The target was small ribosomal subunit protein uS17 from Ureaplasma parvum serovar 3.

Target sequence: MERSRRKVLEGLVVSDKMQKTVVVSVETKSKHPIYRKLVISHKKYHAHNDNDDAKVGDLVEITETRPLSATKNWRVSKILERAR

Starting nanobody, numbered sequentially along the chain: QVQLVETGGGLVQPGGSLRLSCTASGFTSRVSYWYWVRQAPGKGLEWLSGIYSTVNPRFYADSVKGRFTISRDNAKNTLYLQMNSLQPDDTAVYFCAKEELTEDDDDRVYWGQGTQVTVSS

Computed backbone of the complex, before any changes:
């Protein structure tokens, strides 16, 4: 049984106000509005931020973990590019 | 107060090139997602390309990959779309859009007025 595969997502840090936690916005592409409407949406994830390293505007990789709190079951696993 | 203004549209021959610009004013958010869409006659909106305000990776629809290049100049609050190898099927009104990204569901999207691109002999 394959249960060790963790989801990995890429997104932009939109908030770093909390200690050890960032809010990451991940683009979710909605499939095909029948009327050719453009739908671009973003889903917000709370991710553990070791040493408060990731900052607002950084592009990060977040990886699914066991729940760290009621709302936090992701961690920042990699900073892909720091904001400029 | 919030404004996006597109320029650079016009008439061009097949195989030609145009560079669209979109200048933003009145925005206060540090983090945003810029993108281009187009609407051809009788069709719906088609997303073309996007870029975040703070990092460099660029995103493209398959229909324009290799022909269009998105870029931005944050000092000028300006988004660009370089369009090469234009064909009649690229004829459309082109819009820029900017989504202010927040920590909750309160993301707001602003649109420009659009600029006409016509590809014809």
């Amino acid at each position: 049984m394959e249960r060790s595969r963790r989801k990995v997502l890429e997104g932009l840090v939109v908030s770093d106000k909390m200690q050890k936690t960032v809010v990451v916005s991940v683009e979710t592409k909605s499939k095909h509005p029948i009327y050719r409407k453009l739908v671009i949406s973003h889903k917000k994830y709370h991710a553990h931020n070791d040493n408060d390293d990731a900052k607002v505007g950084d592009l990060v990789e977040i990886t699914e973990t066991r729940p760290l709190s009621a709302t936090k079951n992701w961690r920042v696993s990699k900073i892909l590019e720091r904001a400029r | 107060q919030v404004q996006l203004v597109e320029t650079g549209g016009g008439l061009v021959q097949p195989g030609g090139s145009l560079r669209l610009s979109c200048t933003a004013s009145g925005f206060t958010s540090r983090v945003s997602y810029w993108y281009w869409v187009r609407q051809a006659p009788g069709k719906g909106l088609e997303w073309l390309s996007g870029i975040y305000s703070t990092v460099n990776p660029r995103f493209y629809a398959d229909s324009v990959k290799g022909r269009f290049t998105i870029s931005r100049d944050n000092a000028k609050n300006t988004l660009y779309l370089q369009m090469n190898s234009l064909q009649p099927d690229d004829t459309a009104v082109y819009f820029c859009a900017k989504e202010e990204l927040t920590e909750d569901d309160d993301d707001r999207v602003y649109w420009g007025q659009g600029t006409q691109v016509t590809v014809s002999s």

All structures and binding outcomes here were computed, and none was measured.

Round 1 tried P57R+E99T. The binder's P57, in CDR2, rested on target L59, and its E99, in CDR3, hydrogen-bonded to target H42. Compared with the starting nanobody, the variant showed a predicted gain in affinity and became the parent sequence. R57 kept the L59 contact and added a salt bridge to target E10, while T99 had no steady partner and binder Y33 lost its hydrogen bond to target E27. Either the new bridge or the removal of an acid could have helped.

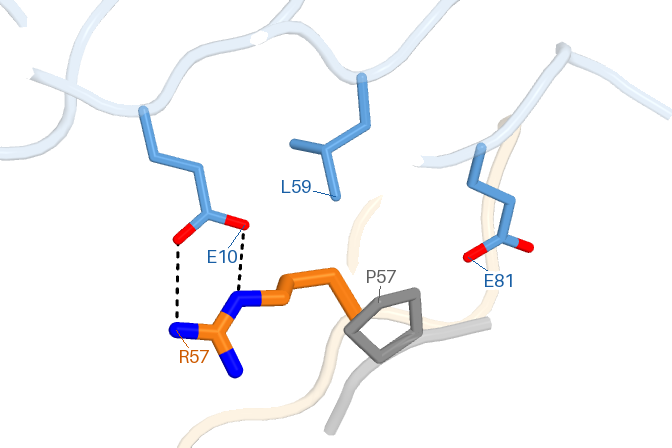
P57R beside target E10, L59 and E81, with the old side chain gray, the new one orange and target residues blue. In every panel, a dashed line is a polar contact in that particular model; the discussion ignores those that don't recur across predictions.

Round 2 made Y52E+T54Y in CDR2. Y52 lay against target L12 and L59, while T54 hydrogen-bonded to the backbone of target G57 and touched A83. This binder was predicted to underperform the parent sequence by a wide margin. E52 lost L59 and Y54 lost the G57 bond, and either loss may have mattered.

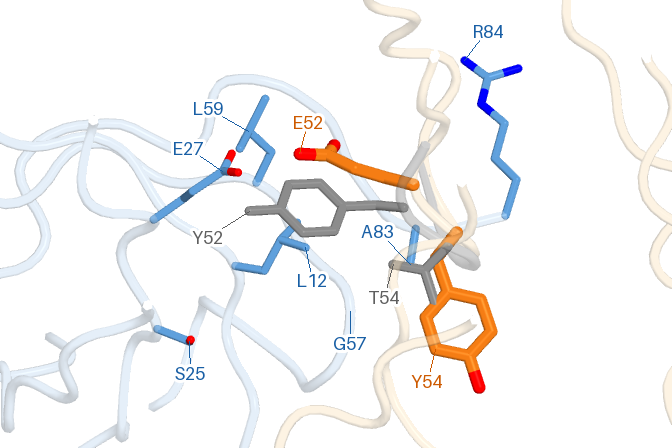
Y52E+T54Y with target L12, G57, L59 and A83.

Round 3 tested Y33L+D104T. Y33, in CDR1, contacted target I40 and H42, and the backbone of D104, in CDR3, bonded to target K44. In the model, the variant seemed to bind about as strongly as the parent sequence, which was retained. L33 only grazed the target and T104 kept the backbone bond, suggesting that the ring at 33 was dispensable.

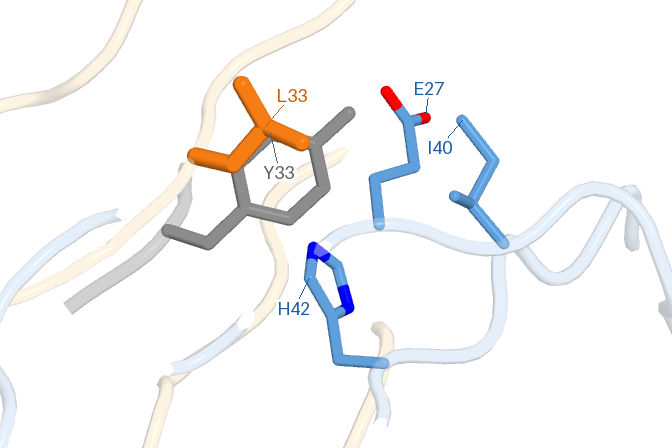
Y33L with target E27, I40 and H42.

Round 4 introduced V31W+T54L. V31, in CDR1, sat against target L12, and T54 bonded to target G57. Relative to the parent sequence, computed affinity fell sharply. W31 lay on target V56 and G57 instead, L54 lost G57, and binder T102 lost its backbone bond to target K44. Two larger side chains may have crowded the surface around G57.

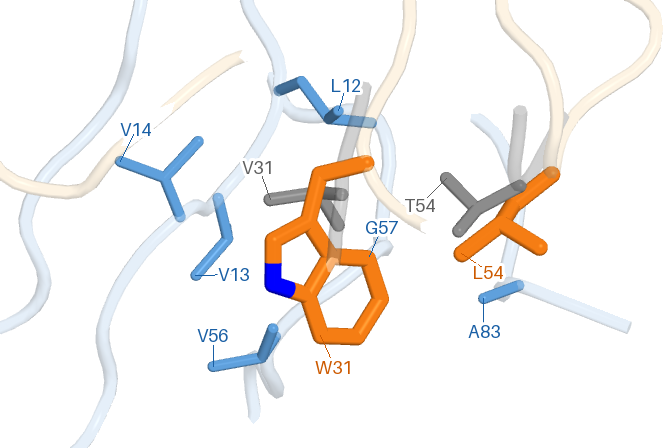
V31W+T54L near target L12, V56, G57 and A83.

Round 5 tried N56T+R57P in CDR2. The N56 backbone bonded to target E81, and R57 paired with target E10. The binder matched the parent sequence in predicted affinity and was not kept. T56 added a hydrogen bond and packing with E81, while the E10 bridge disappeared. Unless these changes offset each other, the gain in round 1 probably owed more to E99T.

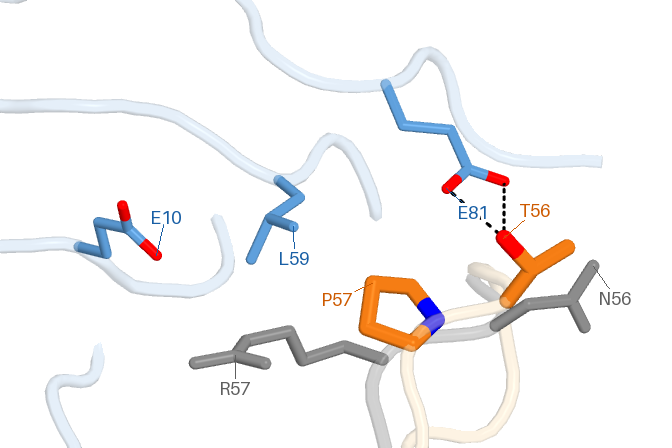
N56T+R57P with target E10, L59 and E81.

Round 6 isolated D104T, at a residue whose backbone bonded to target K44. The variant appeared to bind about as strongly as the parent sequence in the model, and was set aside. The bond survived, presumably because it did not need the acidic side chain.

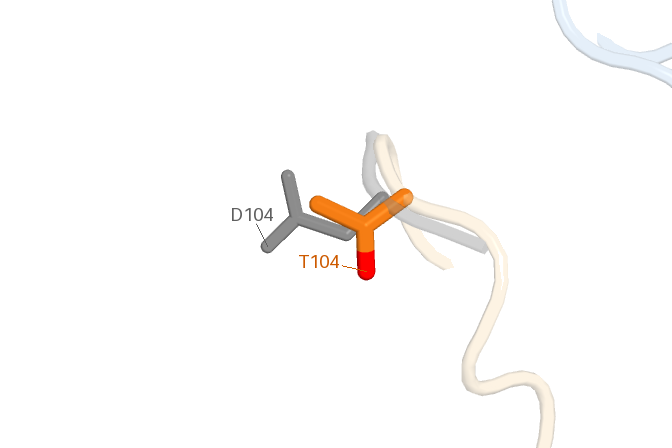
D104T, with no target residue close enough to draw.

Round 7 combined Y52P+L101I. Y52 covered target L12 and L59, and L101, in CDR3, touched target H42. Predicted affinity showed no real change from the parent sequence, which stayed in place. P52 retained L12, I101 met target V14, and binder Y35 gained a hydrogen bond to target E27. Such adjustments may have made up for the missing ring.

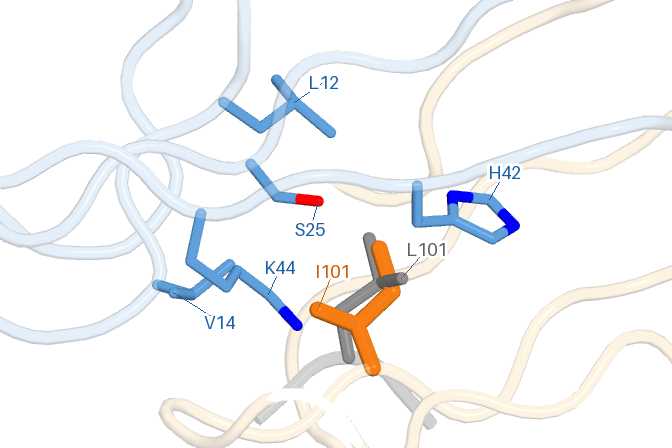
L101I near target L12, V14 and H42.

Round 8 made T54W+E103Y. T54 bonded to target G57, while E103, in CDR3, hydrogen-bonded to target S15, formed a salt bridge with K17 and touched V23. The binder was predicted to underperform the parent sequence. W54 spread over target V56, G57 and A83 without the G57 bond, and Y103 kept only V23. Aromatic bulk apparently did not replace the lost polar contacts.

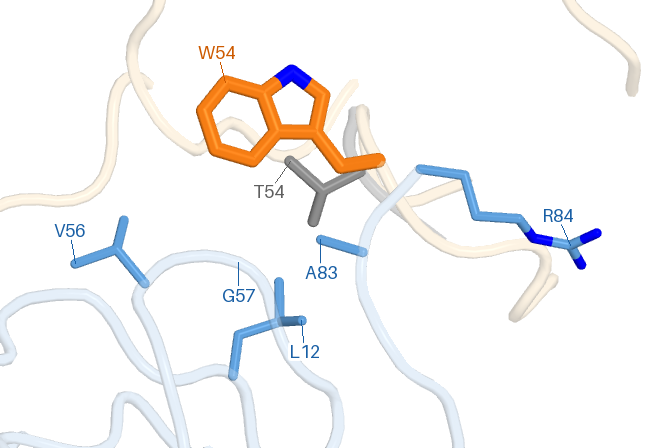
T54W with target V56, G57 and A83.

Round 9 tested Y33W+Y52H. Y33 leaned on target I40 and H42, and Y52 on target L12 and L59. The modelled variant seemed to bind less strongly than the parent sequence. W33 reached target L12, S25 and H42 and bonded to E27, and binder Y35 gained hydrogen bonds, while H52 lost L59. This richer set of contacts did not explain the decline.

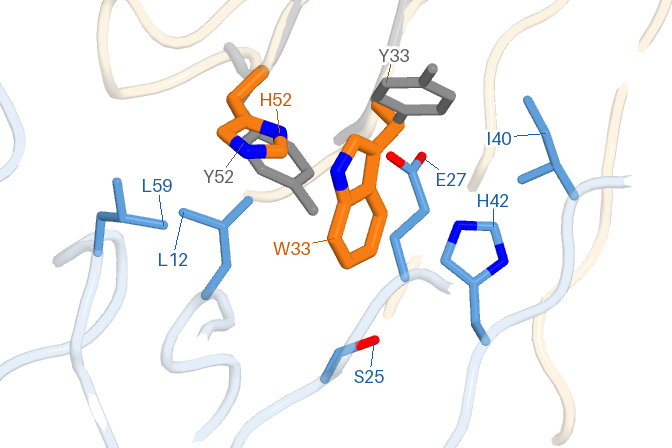
Y33W+Y52H among target L12, E27, H42 and L59.

Round 10 tried V31F+T54Y, replacing the valine on target L12 and the threonine bonded to target G57. Against the parent sequence, it showed a large predicted loss of affinity. F31 settled on target V56 and G57, while Y54 lost its hydrogen bonds and only brushed target A83 and R84. As in round 4, two bulky residues may have competed for the same space.

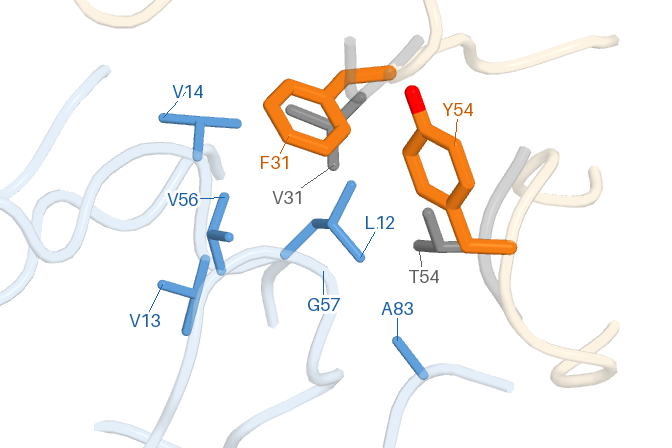
V31F+T54Y near target L12, V56, G57 and A83.

Round 11 made N56S, where the binder's backbone bonded to target E81. This binder was computed to match the parent sequence and was not adopted. Serine kept that bond and added another to E81, as threonine had, so the extra bond seemed to be worth little.

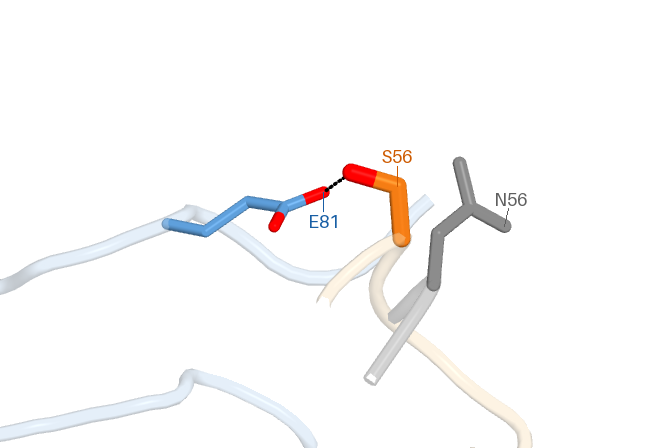
N56S beside target E81.

Round 12 tested D104Y, again at the backbone contact with target K44. The variant was expected to bind about as strongly as the parent sequence, which was retained. Tyrosine preserved the bond, consistent with a side chain pointing away from the target.

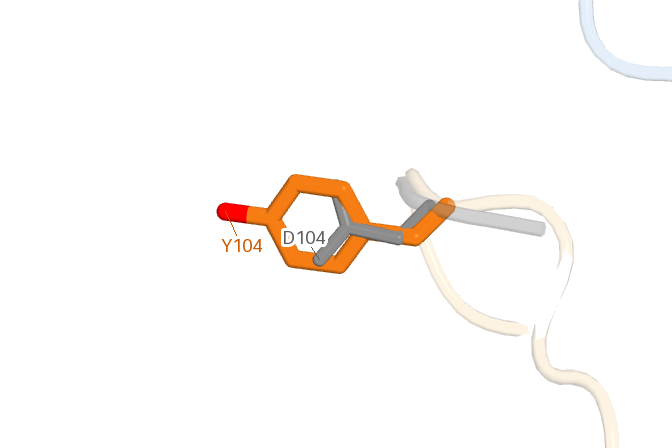
D104Y, with no target residue near enough to show.

Round 13 introduced V31L at the valine resting on target L12. Compared with the parent sequence, the binder gained predicted affinity, and the mutation was carried forward. L31 contacted target V14 and V56, binder Y33 regained its bond to target E27, and the binder's R57 backbone bonded to target E81. Leucine probably reached this hydrophobic patch without intruding on target G57 as the aromatics had.

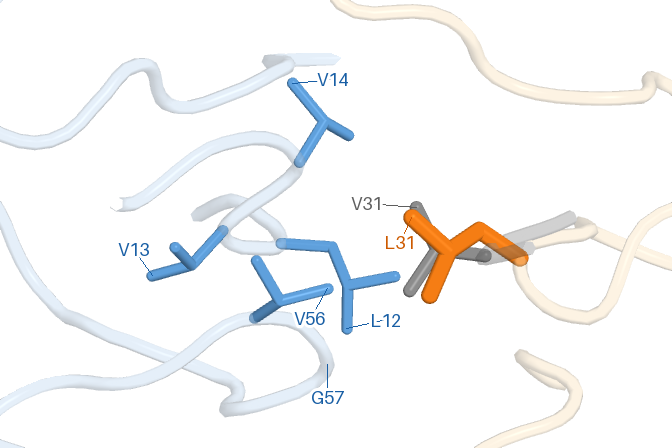
V31L with target L12, V14 and V56.

Round 14 paired Y35L+L101T. Y35, in CDR1, touched target I40, and L101 now lay against target V14 and H42. The binder was predicted to fall far short of the new parent sequence. L35 still met I40, but T101 kept only V14. The smaller side chains may have left the area around H42 poorly filled, although binder D107 gained a hydrogen bond there.

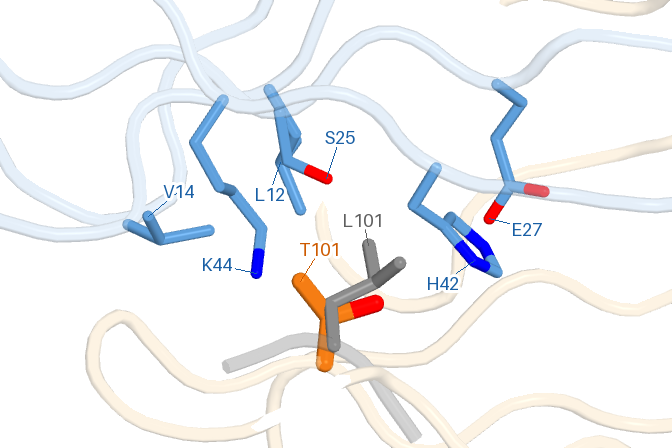
L101T near target V14 and H42.

Round 15 tried L101K+T102D in CDR3. L101 contacted target V14 and H42, and the T102 backbone bonded to target K44. In the model, this variant bound less strongly than the parent sequence. K101 bonded to target S25 and formed a salt bridge with E27, but binder D102 and D104 both lacked their K44 backbone bonds. Loosening the loop likely outweighed the new charge pair.

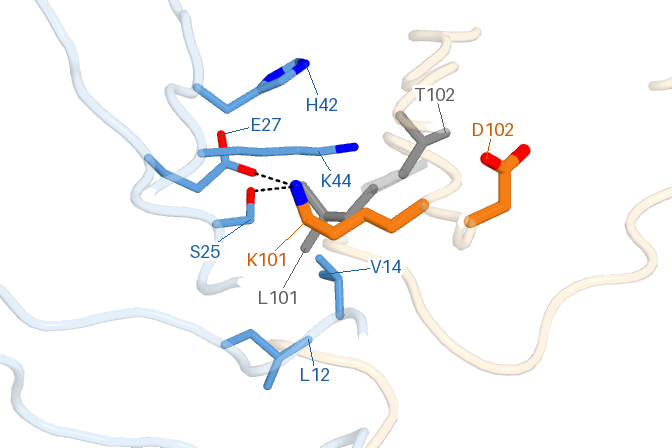
L101K+T102D with target V14, S25, E27 and K44.

Round 16 made Y33K+D105E. Y33 hydrogen-bonded to target E27, and D105, in CDR3, scarcely reached target K44. Predicted affinity rose over the parent sequence, and both mutations were kept. K33 formed a salt bridge with E27, E105 lay against K44, and binder Y35 gained hydrogen bonds to target E27 and H42. Better charge matching was a plausible cause, though neither mutation was tested alone.

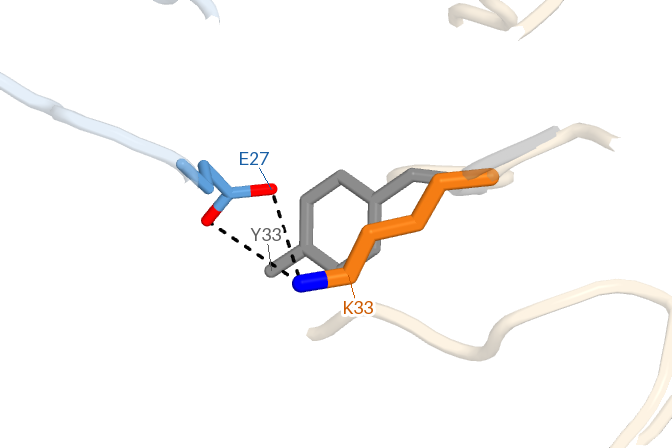
Y33K beside target E27.

Round 17 tested Y35L+T99D. Y35 bonded to target E27 and H42 and touched I40, while T99 now rested on H42. The binder was predicted to underperform the parent sequence. L35 kept only I40, and D99 bonded to H42 but brought its negative charge close to E27. Both the lost hydrogen bonds and repulsion could have contributed.

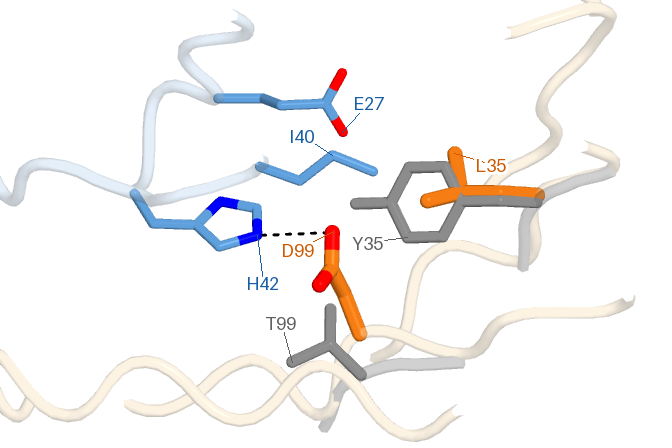
Y35L+T99D with target E27, I40 and H42.

Round 18 tried K33Q+T54N. K33 paired with target E27, and T54 nestled against target G57 and A83, with a backbone bond to R84. The modelled variant seemed to bind more weakly than the parent sequence. Q33 replaced the salt bridge with hydrogen bonds to target E27 and H42, and N54 kept the G57 bond but lost A83 and R84. The missing charge, the altered fit at 54, or both may have been responsible.

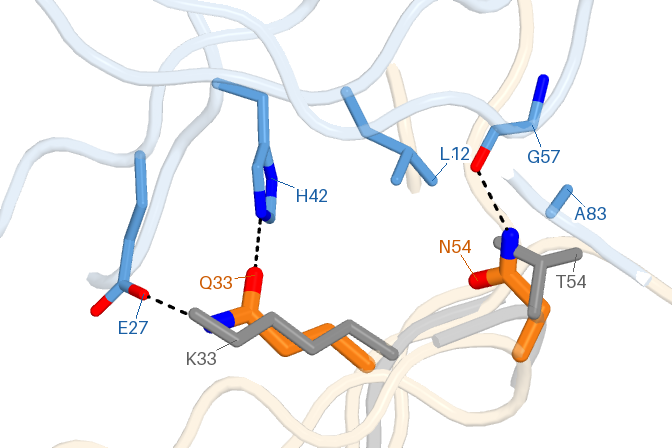
K33Q+T54N near target E27, H42, G57 and A83.

The best design came from round 16. It carried V31L+Y33K+P57R+E99T+D105E and was predicted to bind far more strongly than the starting nanobody.

Final sequence: QVQLVETGGGLVQPGGSLRLSCTASGFTSRLSKWYWVRQAPGKGLEWLSGIYSTVNRRFYADSVKGRFTISRDNAKNTLYLQMNSLQPDDTAVYFCAKTELTEDEDDRVYWGQGTQVTVSS

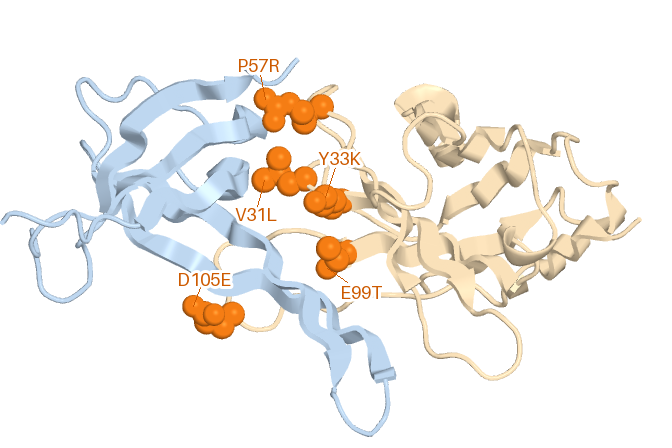
The final complex, with the target pale blue, the binder pale orange and side chains that differ from the start as orange spheres.

Overall, the predictions favored leucine at binder position 31 against target V14 and V56, the only gain traced to a single mutation. Around target E27 and H42, they favored lysine at 33, tyrosine at 35, neutral threonine at 99 and a hydrophobic residue such as leucine at 101. Threonine at 54 suited the target's G57 backbone, and glutamate at 103 suited target S15 and K17. Positions 56 and 104 bonded through their backbones and tolerated substitution, while arginine at 57 appeared optional. The binder's framework contacts with target L38 went untested.

The predictions disfavored replacing T54, placing aromatics at 31, shrinking Y35, putting an acid at 99 or a polar residue at 101, and disturbing the CDR3 backbone bonds to target K44. Each of those cautions rested on paired mutations.